The starting design is a nanobody modelled against an effector-associated domain-containing protein from Methylobacterium frigidaeris. The structures and binding outcomes here are all computed, and none has been checked by experiment.

Target: MGPSEPGTPHGRPSPDPVVILADLFPGGPSVTGIWERAGGDPSRLDASGDGNAQWRAALGKFRRGGGGANITAESLFAVVRDEYPKYSDLPALERALASLSPR

Starting nanobody: QVQLQESGGGLVQAGGSLRLSCAASGTVSDILQMGWYRQAPGKERELVAGILFIGYTSYADSVKSRFTISRDNAKNTVYLQMNSLKPEDTAVYYCAALDRRSADDLYWGQGTQVTVSS

Co-folded model of the target and the binder:
């Protein structure tokens, strides 16, 4: 449980949401349709690089208030949860996405 | 398809340790996570520990600090190290895998019995 447990893998900092999203959706936020389903505007996304690079760029824009009028931490998480309801780290992803949004 | 084979169960006295293994075979390149569930008689199957292939782990509160899940990617094998075992840990332990291709389905092993005597 706690982050202070010695010798356990679970004592590390919160997961990077880019790493999780790229693993679940290796085609990136635009080609997979995830961004648009979450209410974002895929035309605002950088389509260069691999899925990891694309997710990193998309979440960077999201943190600064870009990515489309209707995308929020909650809407993106809901789309991911609907696609992967059995993914064990959904609560950690939810927290990580919420922490990206100053809005 | 993913096939899962558990091993390492058995009878142990309270306070003892066991290490469970789960080897995955078949179409393993799309596995996103593996984990251990357990089911005691008359109870629902519950998640014990999970590991994402990106390395993050999670644990049920009842086993935190006592159980450690780990993975050997070269062997497509996940381990559950169970220390400080209690009689309430007695259950059939099942390995499970989540596959990107069948995102809302889990693959299950046949289970291995763990019995902790007082």
């Amino acid at each position: 449980m706690g982050p202070s447990e010695p010798g356990t893998p679970h004592g590390r900092p919160s997961p990077d949401p880019v790493v999780i999203l790229a693993d679940l959706f290796p085609g990136g936020p635009s080609v997979t349709g995830i961004w648009e389903r979450a209410g974002g505007d895929p035309s605002r996304l950088d389509a260069s690089g691999d899925g990891n690079a694309q997710w990193r760029a998309a979440l960077g824009k999201f943190r600064r208030g870009g990515g489309g009028a209707n995308i929020t931490a909650e809407s993106l998480f809901a789309v991911v949860r609907d696609e992967y309801p059995k993914y064990s780290d959904l609560p950690a992803l939810e927290r990580a996405l919420a922490s990206l949004s100053p809005r | 398809q993913v096939q899962l084979q558990e091993s390492g169960g058995g009878l142990v006295q309270a306070g003892g340790s066991l290490r469970l293994s789960c080897a995955a075979s078949g179409t393993v390149s799309d596995i996103l996570q593996m984990g251990w569930y357990r089911q005691a008689p008359g109870k629902e199957r519950e998640l014990v520990a999970g590991i994402l292939f990106i390395g993050y782990t999670s644990y049920a509160d009842s086993v935190k600090s006592r159980f450690t899940i780990s993975r050997d990617n070269a062997k497509n094998t996940v381990y559950l190290q169970m220390n400080s075992l209690k009689p309430e840990d007695t259950a059939v332990y099942y390995c499970a895998a989540l596959d990107r291709r069948s995102a809302d389905d889990l693959y299950w092993g046949q289970g291995t019995q763990v019995t902790v005597s007082s």

Numbering runs sequentially along each chain, without an antibody scheme. The binder spans two stretches of the target, one from Pro15 to Pro26 and a loop from Tyr84 to Asp89. In CDR1, Leu32 touches both, while Gln33 hydrogen-bonds to the loop. In CDR2, Leu52 meets the loop, and Ile54 and Tyr56 meet the other stretch. CDR3 sets Leu98, Ala103 and Leu106 along the loop, and its Arg100 forms a salt bridge with target Asp23.

How does the F53V variant bind compared with the starting design?

Prediction: It binds about as tightly. The binder's Phe53, in CDR2, has no consistent contact with the target, and valine only grazes Asp23. The ring seems to contribute little, and the starting design stays.

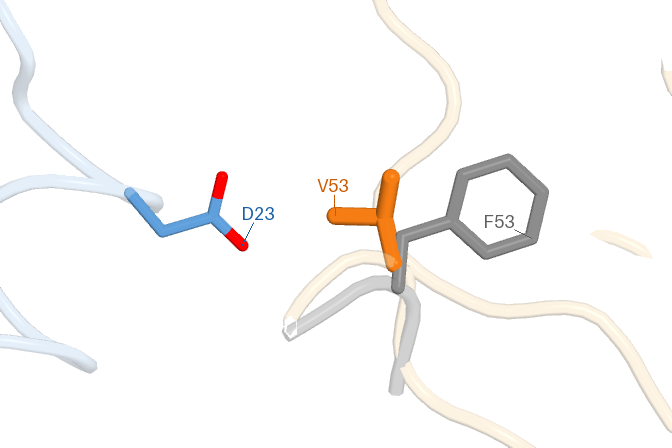
F53V near target Asp23, with the old side chain in gray, the new one in orange and target residues in blue. Dashes in these pictures mark polar contacts in a single prediction; the description keeps to bonds found in a majority of the models.

What impact does Q33F + A103K have on binding strength?

Prediction: Binding strength falls sharply, and no reliable pose emerges. Phenylalanine cannot reproduce Gln33's side-chain hydrogen bonding along target Lys86 and Ser88, while lysine puts a long, charged chain where Ala103 rested against target Tyr84. Either could be responsible.

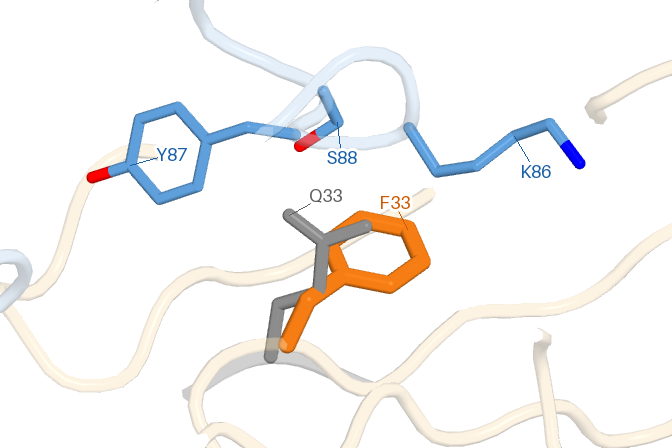
Q33F beside target Lys86, Tyr87 and Ser88.

Does L98N improve recognition of the target?

Prediction: No, recognition is far worse. Leu98 lies against target Lys86 and Tyr87, and with asparagine the binder has no dependable placement. A short, polar amide is probably a poor partner for the lysine's carbon chain and the tyrosine's ring.

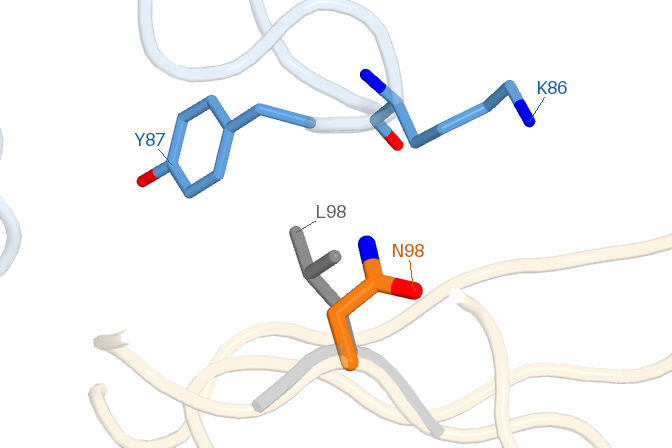
L98N with target Lys86 and Tyr87.

Is Y56V + S58K tolerated without loss of affinity?

Prediction: Yes, affinity is about unchanged. Tyr56's contacts with target Pro15 and the Asp16 backbone disappear, and valine just brushes Asp89. Lys58 forms a salt bridge with Asp89, which serine hardly reached. The pose shifts, and binder Ile54 leaves target Ile20. Gains and losses may cancel, and the starting design is kept.

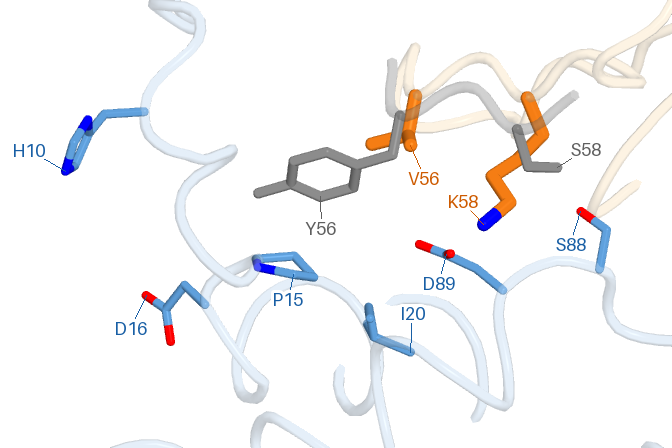
Y56V + S58K among target Pro15, Asp16, Ile20, Ser88 and Asp89.

How does the L98P variant compare with the best design so far?

Prediction: It binds much more weakly, with no trustworthy pose. Proline likely cannot match leucine's reach toward target Lys86 and Tyr87, and it may also distort the backbone at the base of CDR3.

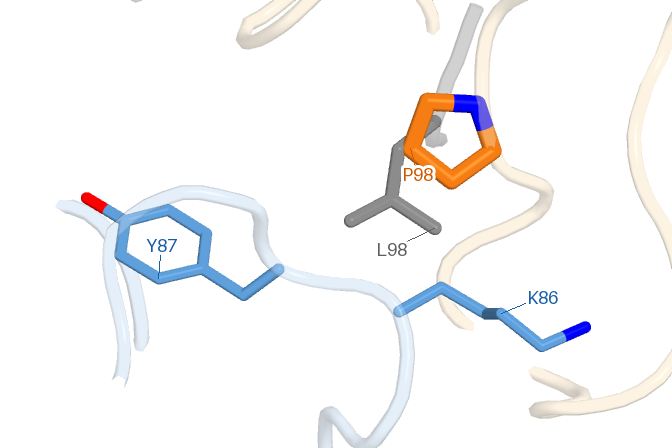
L98P next to target Lys86 and Tyr87.

What does I54T + S58N do to binding strength?

Prediction: Binding strength increases. Ile54 lay against target Val19, Ile20 and Asp23, whereas Thr54 hydrogen-bonds to Asp23 through both backbone and side chain. Asn58 turns serine's faint contacts into a hydrogen bond with target Ser88 and packing against Asp89.

The pose shifts, bringing the binder's framework Leu47 onto Ser88, Leu52 from Asp89 to Asp23, and Tyr56 onto Val19. Binder Leu32 leaves Asp23, and Gln33 loses its bond to the Lys86 backbone. Matching polar side chains to polar partners plausibly helps, though the credit cannot be divided. Both replacements are carried forward.

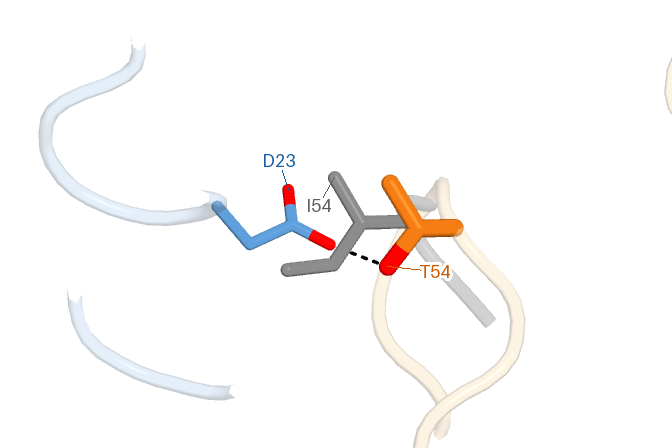
I54T beside target Asp23.

Does A103Y confer better recognition?

Prediction: No, recognition worsens. Ala103 sat snugly against target Tyr84, but tyrosine only skims Glu83, Tyr84 and Pro85. The binder's Arg100 also loses a hydrogen bond to Tyr84, and Tyr56 loses packing against Asp89. The ring may be too large to settle here.

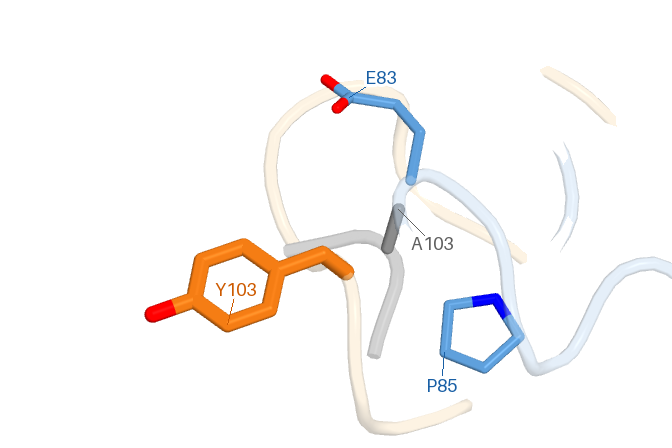
A103Y near target Glu83 and Pro85.

Can the binder take L52Q without losing affinity?

Prediction: No, affinity drops. Glutamine keeps leucine's contact with target Tyr87, trades Asp23 for Asp89 and hydrogen-bonds to Ser88. Some CDR1 contacts return, but binder Thr54 loses its bonds to Asp23, and Tyr56 its bond to Asp89. The new hydrogen bonds apparently do not repay those lost.

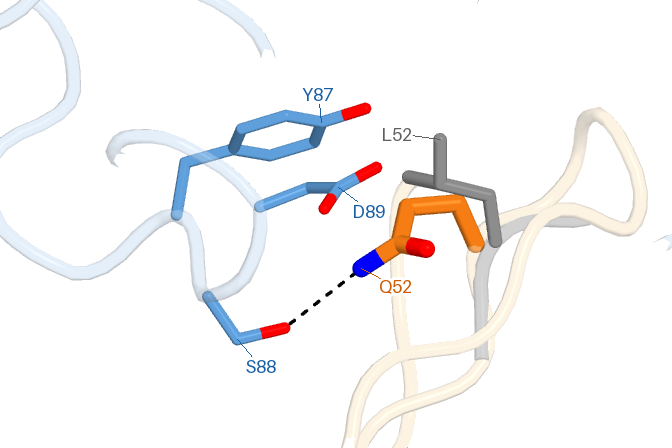
L52Q with target Tyr87, Ser88 and Asp89.

How does Y56G + D104Y bind relative to the best design so far?

Prediction: It binds far more weakly, and its placement is uncertain. By now Tyr56 covers target Pro15, Val19, Ile20 and Asp89 and hydrogen-bonds to Asp89, a role glycine cannot fill. Asp104, in CDR3, only grazed target Pro85 and Lys86. Losing Tyr56 is the likelier cause, but the pair leaves that unproven.

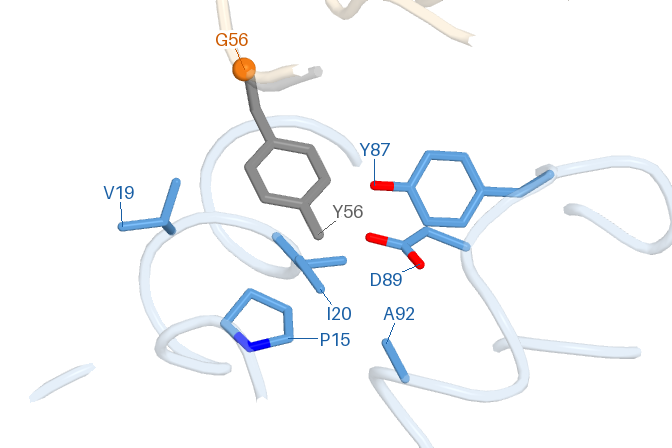
Y56G facing target Pro15, Val19, Ile20 and Asp89.

What is the effect of L52N on binding strength?

Prediction: Binding strength drops steeply, leaving no credible pose. Leu52 spanned target Asp23 and Tyr87. Both amides tried here fare worse, which suggests a need for a nonpolar side chain, and the shorter asparagine may fill the space less well than glutamine.

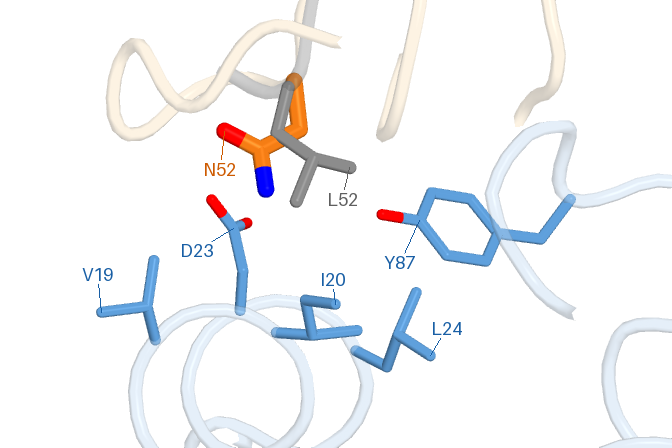
L52N among target Ile20, Asp23 and Tyr87.

Does Q33E + F53V improve recognition?

Prediction: Yes, recognition improves. Glu33 keeps glutamine's contact with target Tyr87 and its hydrogen bonds to Ser88's backbone and side chain. Val53, like phenylalanine, only brushes Asp23. The contacts therefore do not explain the gain. F53V was neutral alone, hinting that glutamate is the better hydrogen-bond acceptor here, but that was on an earlier design. Both replacements are kept.

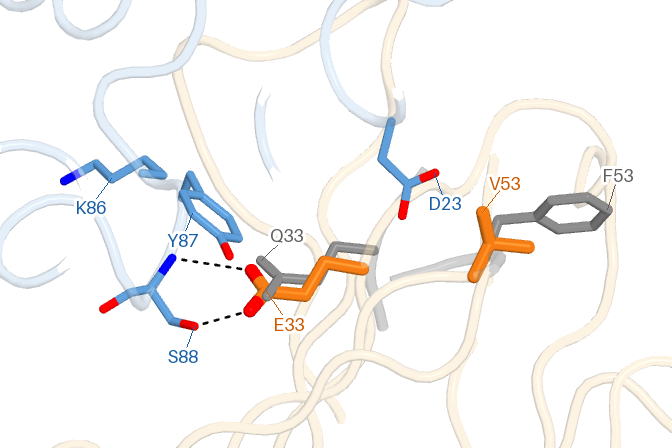
Q33E + F53V with target Asp23, Lys86, Tyr87 and Ser88.

Is L52I + L106P tolerated with affinity intact?

Prediction: No, much affinity is lost, and no pose is convincing. Isoleucine stays nonpolar but branches nearer the backbone, which may spoil Leu52's fit against target Asp23 and Tyr87. Proline replaces a leucine that touched target Lys86 and could bend CDR3. The two effects cannot be separated.

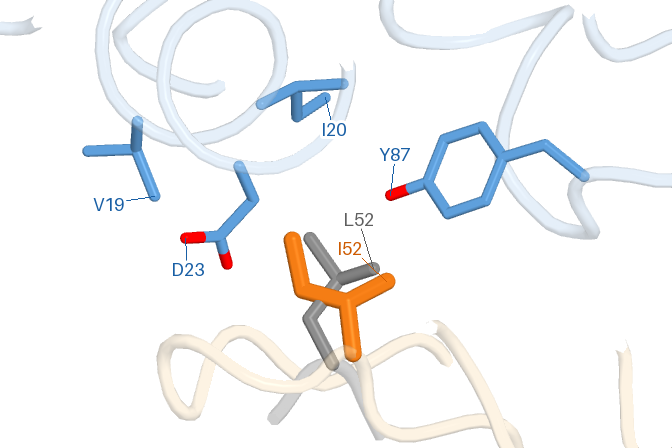
L52I among target Ile20, Asp23 and Tyr87.

How does Y56R + R100A compare with the best design so far?

Prediction: It binds much more weakly. Arg56 forms a salt bridge with target Asp23 and still touches Val19, but gives up Pro15, Ile20 and Asp89. Arg100 had hydrogen-bonded to target Tyr84 and the backbone of Asp23 and Leu24, while lying against Pro26 and Tyr84. Alanine scarcely reaches Tyr84. The salt bridge, even with a new bond from binder Asn58 to the Ser88 backbone, seems poor compensation.

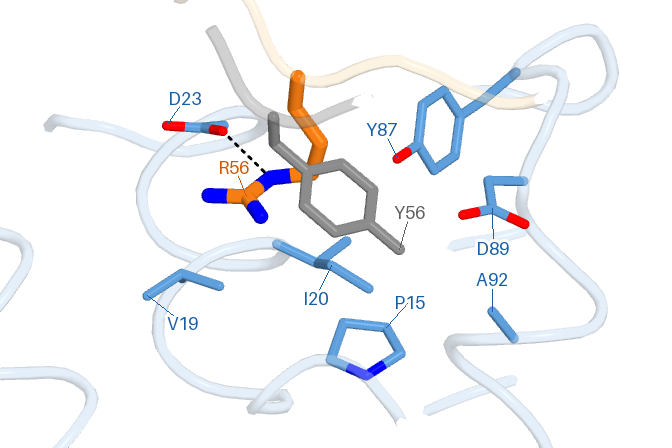
Y56R with target Pro15, Val19, Ile20, Asp23 and Asp89.

What impact does T54W have on binding strength?

Prediction: Binding strength decreases greatly, with no reliable pose. Thr54 sat close to target Asp23 and hydrogen-bonded to it. Tryptophan's bulk probably prevents CDR2 from approaching so closely.

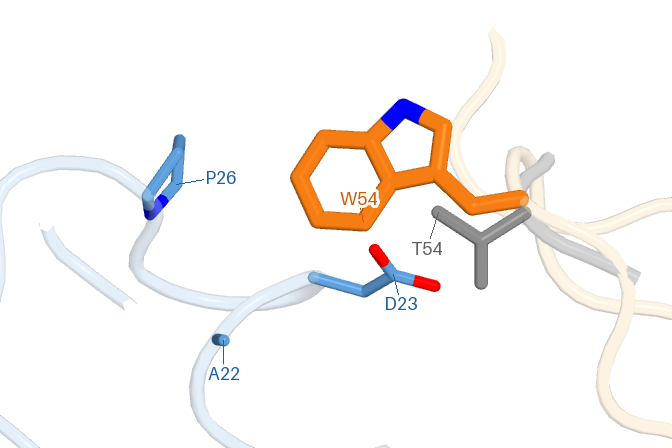
T54W near target Ala22, Asp23 and Pro26.

Does Y56Q + R100W give better recognition?

Prediction: No, recognition is much poorer, and the binder's position becomes unclear. Glutamine lacks the ring that covered target Pro15, Val19 and Ile20. Tryptophan is unlikely to reproduce arginine's several hydrogen bonds to target Asp23, Leu24 and Tyr84. Either change, or both, could account for it.

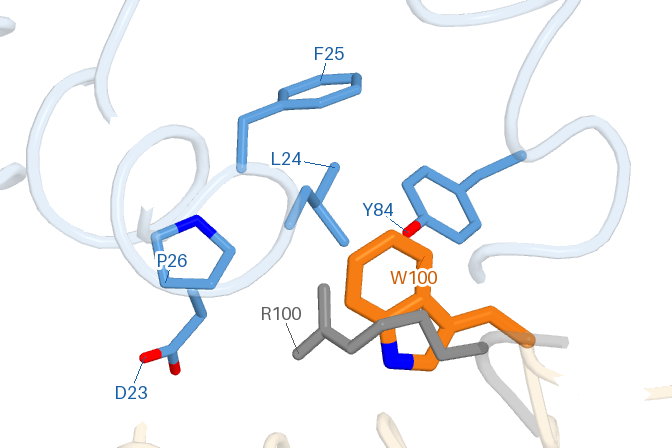
R100W among target Asp23, Leu24, Pro26 and Tyr84.

Is L98F + D104W tolerated without loss of affinity?

Prediction: No, affinity falls a long way, with no dependable pose. Phenylalanine adds bulk where Leu98 met target Lys86 and Tyr87, and tryptophan replaces an acid at the fringe of Pro85 and Lys86. Crowding is plausible, as is losing a negative charge near the lysine, but neither is isolated.

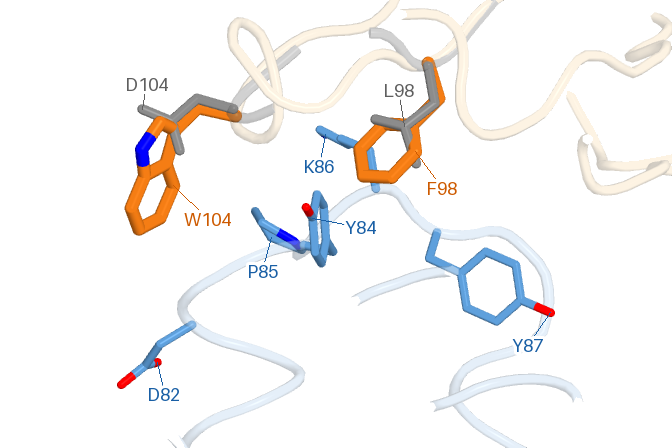
L98F + D104W along target Tyr84, Pro85, Lys86 and Tyr87.

How does the T54G variant bind compared with the best design so far?

Prediction: It binds more tightly. Threonine's side-chain contacts with target Asp23 give way to a hydrogen bond from glycine's backbone. Binder Leu52 now reaches target Ile20 and Val53 settles against Asp23, although Leu98 leaves Lys86. Removing the side chain seems to let CDR2 nestle closer, and glycine is carried forward.

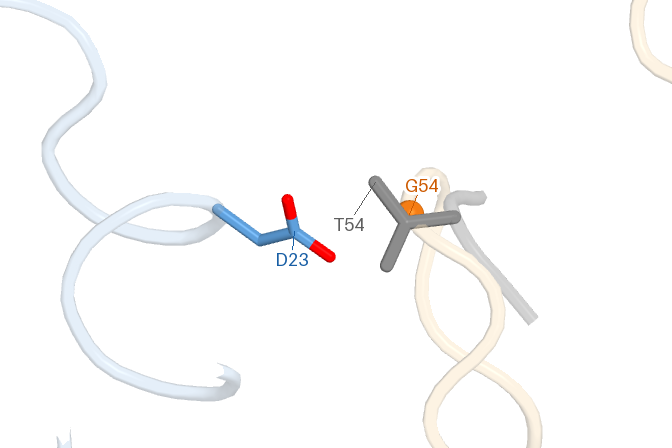
T54G beside target Asp23.

What does G54L + N58S do to binding strength?

Prediction: Binding strength decreases sharply, though the contacts do not clearly show why. Leu54 keeps the backbone bond to target Asp23 and adds packing there, while Ser58 preserves asparagine's contacts with Ser88 and Asp89. Binder Val53 swaps packing for a backbone bond to Asp23, and Leu32 and Leu98 gain contact with target Leu24 and Lys86 respectively. Renewed bulk at position 54 would fit the earlier variants, but N58S may contribute.

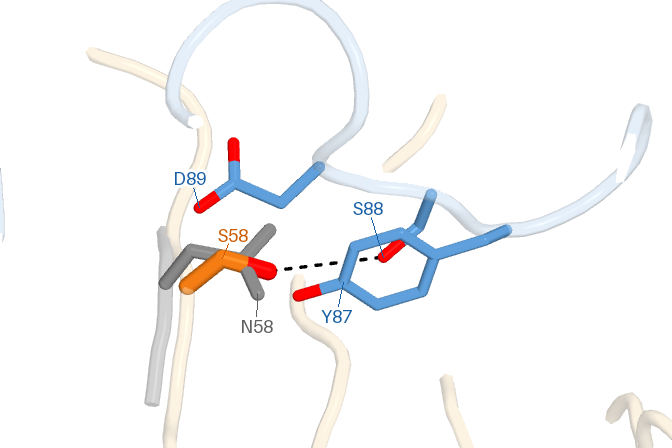
N58S with target Tyr87, Ser88 and Asp89.

The best design overall carries Q33E + F53V + I54G + S58N. It is predicted to bind far better than the start, and its interface is modelled with confidence.

Final nanobody: QVQLQESGGGLVQAGGSLRLSCAASGTVSDILEMGWYRQAPGKERELVAGILVGGYTNYADSVKSRFTISRDNAKNTVYLQMNSLKPEDTAVYYCAALDRRSADDLYWGQGTQVTVSS

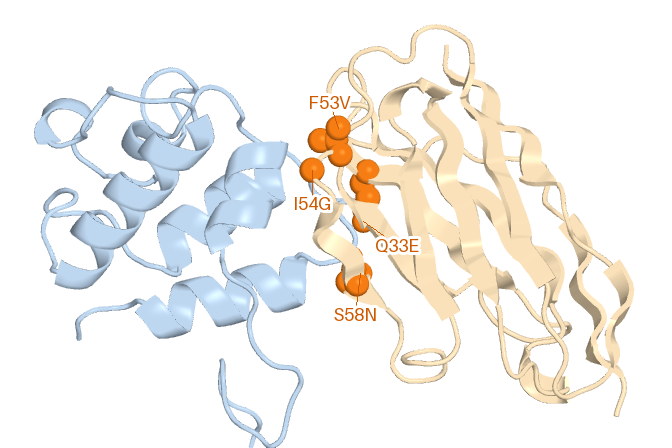
The final complex, with the target pale blue, the binder pale orange and side chains that differ from the start as orange spheres.

The predictions favor a binder that holds both stretches of this target. In CDR2, that means nonpolar Leu52 across target Ile20, Asp23 and Tyr87, and a small residue at 54, best of all glycine, whose backbone bonds to Asp23. Tyr56 covers target Pro15, Val19 and Ile20 and bonds to Asp89. Glu33 and Asn58 provide hydrogen bonds to target Ser88, though each arrived as half of a pair.

In CDR3, the predictions favor Leu98 against target Tyr87, and Arg100 bonding to Tyr84 and the Leu24 backbone, with little Ala103 beside Tyr84 and Leu106 on Lys86. The evidence for positions 100 and 106 comes only from paired replacements. In the framework, Leu47 touches target Ser88 and Asp61 forms a salt bridge with target Arg12, while Lys64 puts a like charge close to that arginine. None of these was varied.

The choices to avoid, on these predictions, are amides at binder position 52, bulk at 54 or 103, and asparagine or proline at 98. Replacing Tyr56 was neutral only once, alongside S58K in the starting design, and new salt bridges never brought a predicted gain when they came at the cost of existing contacts.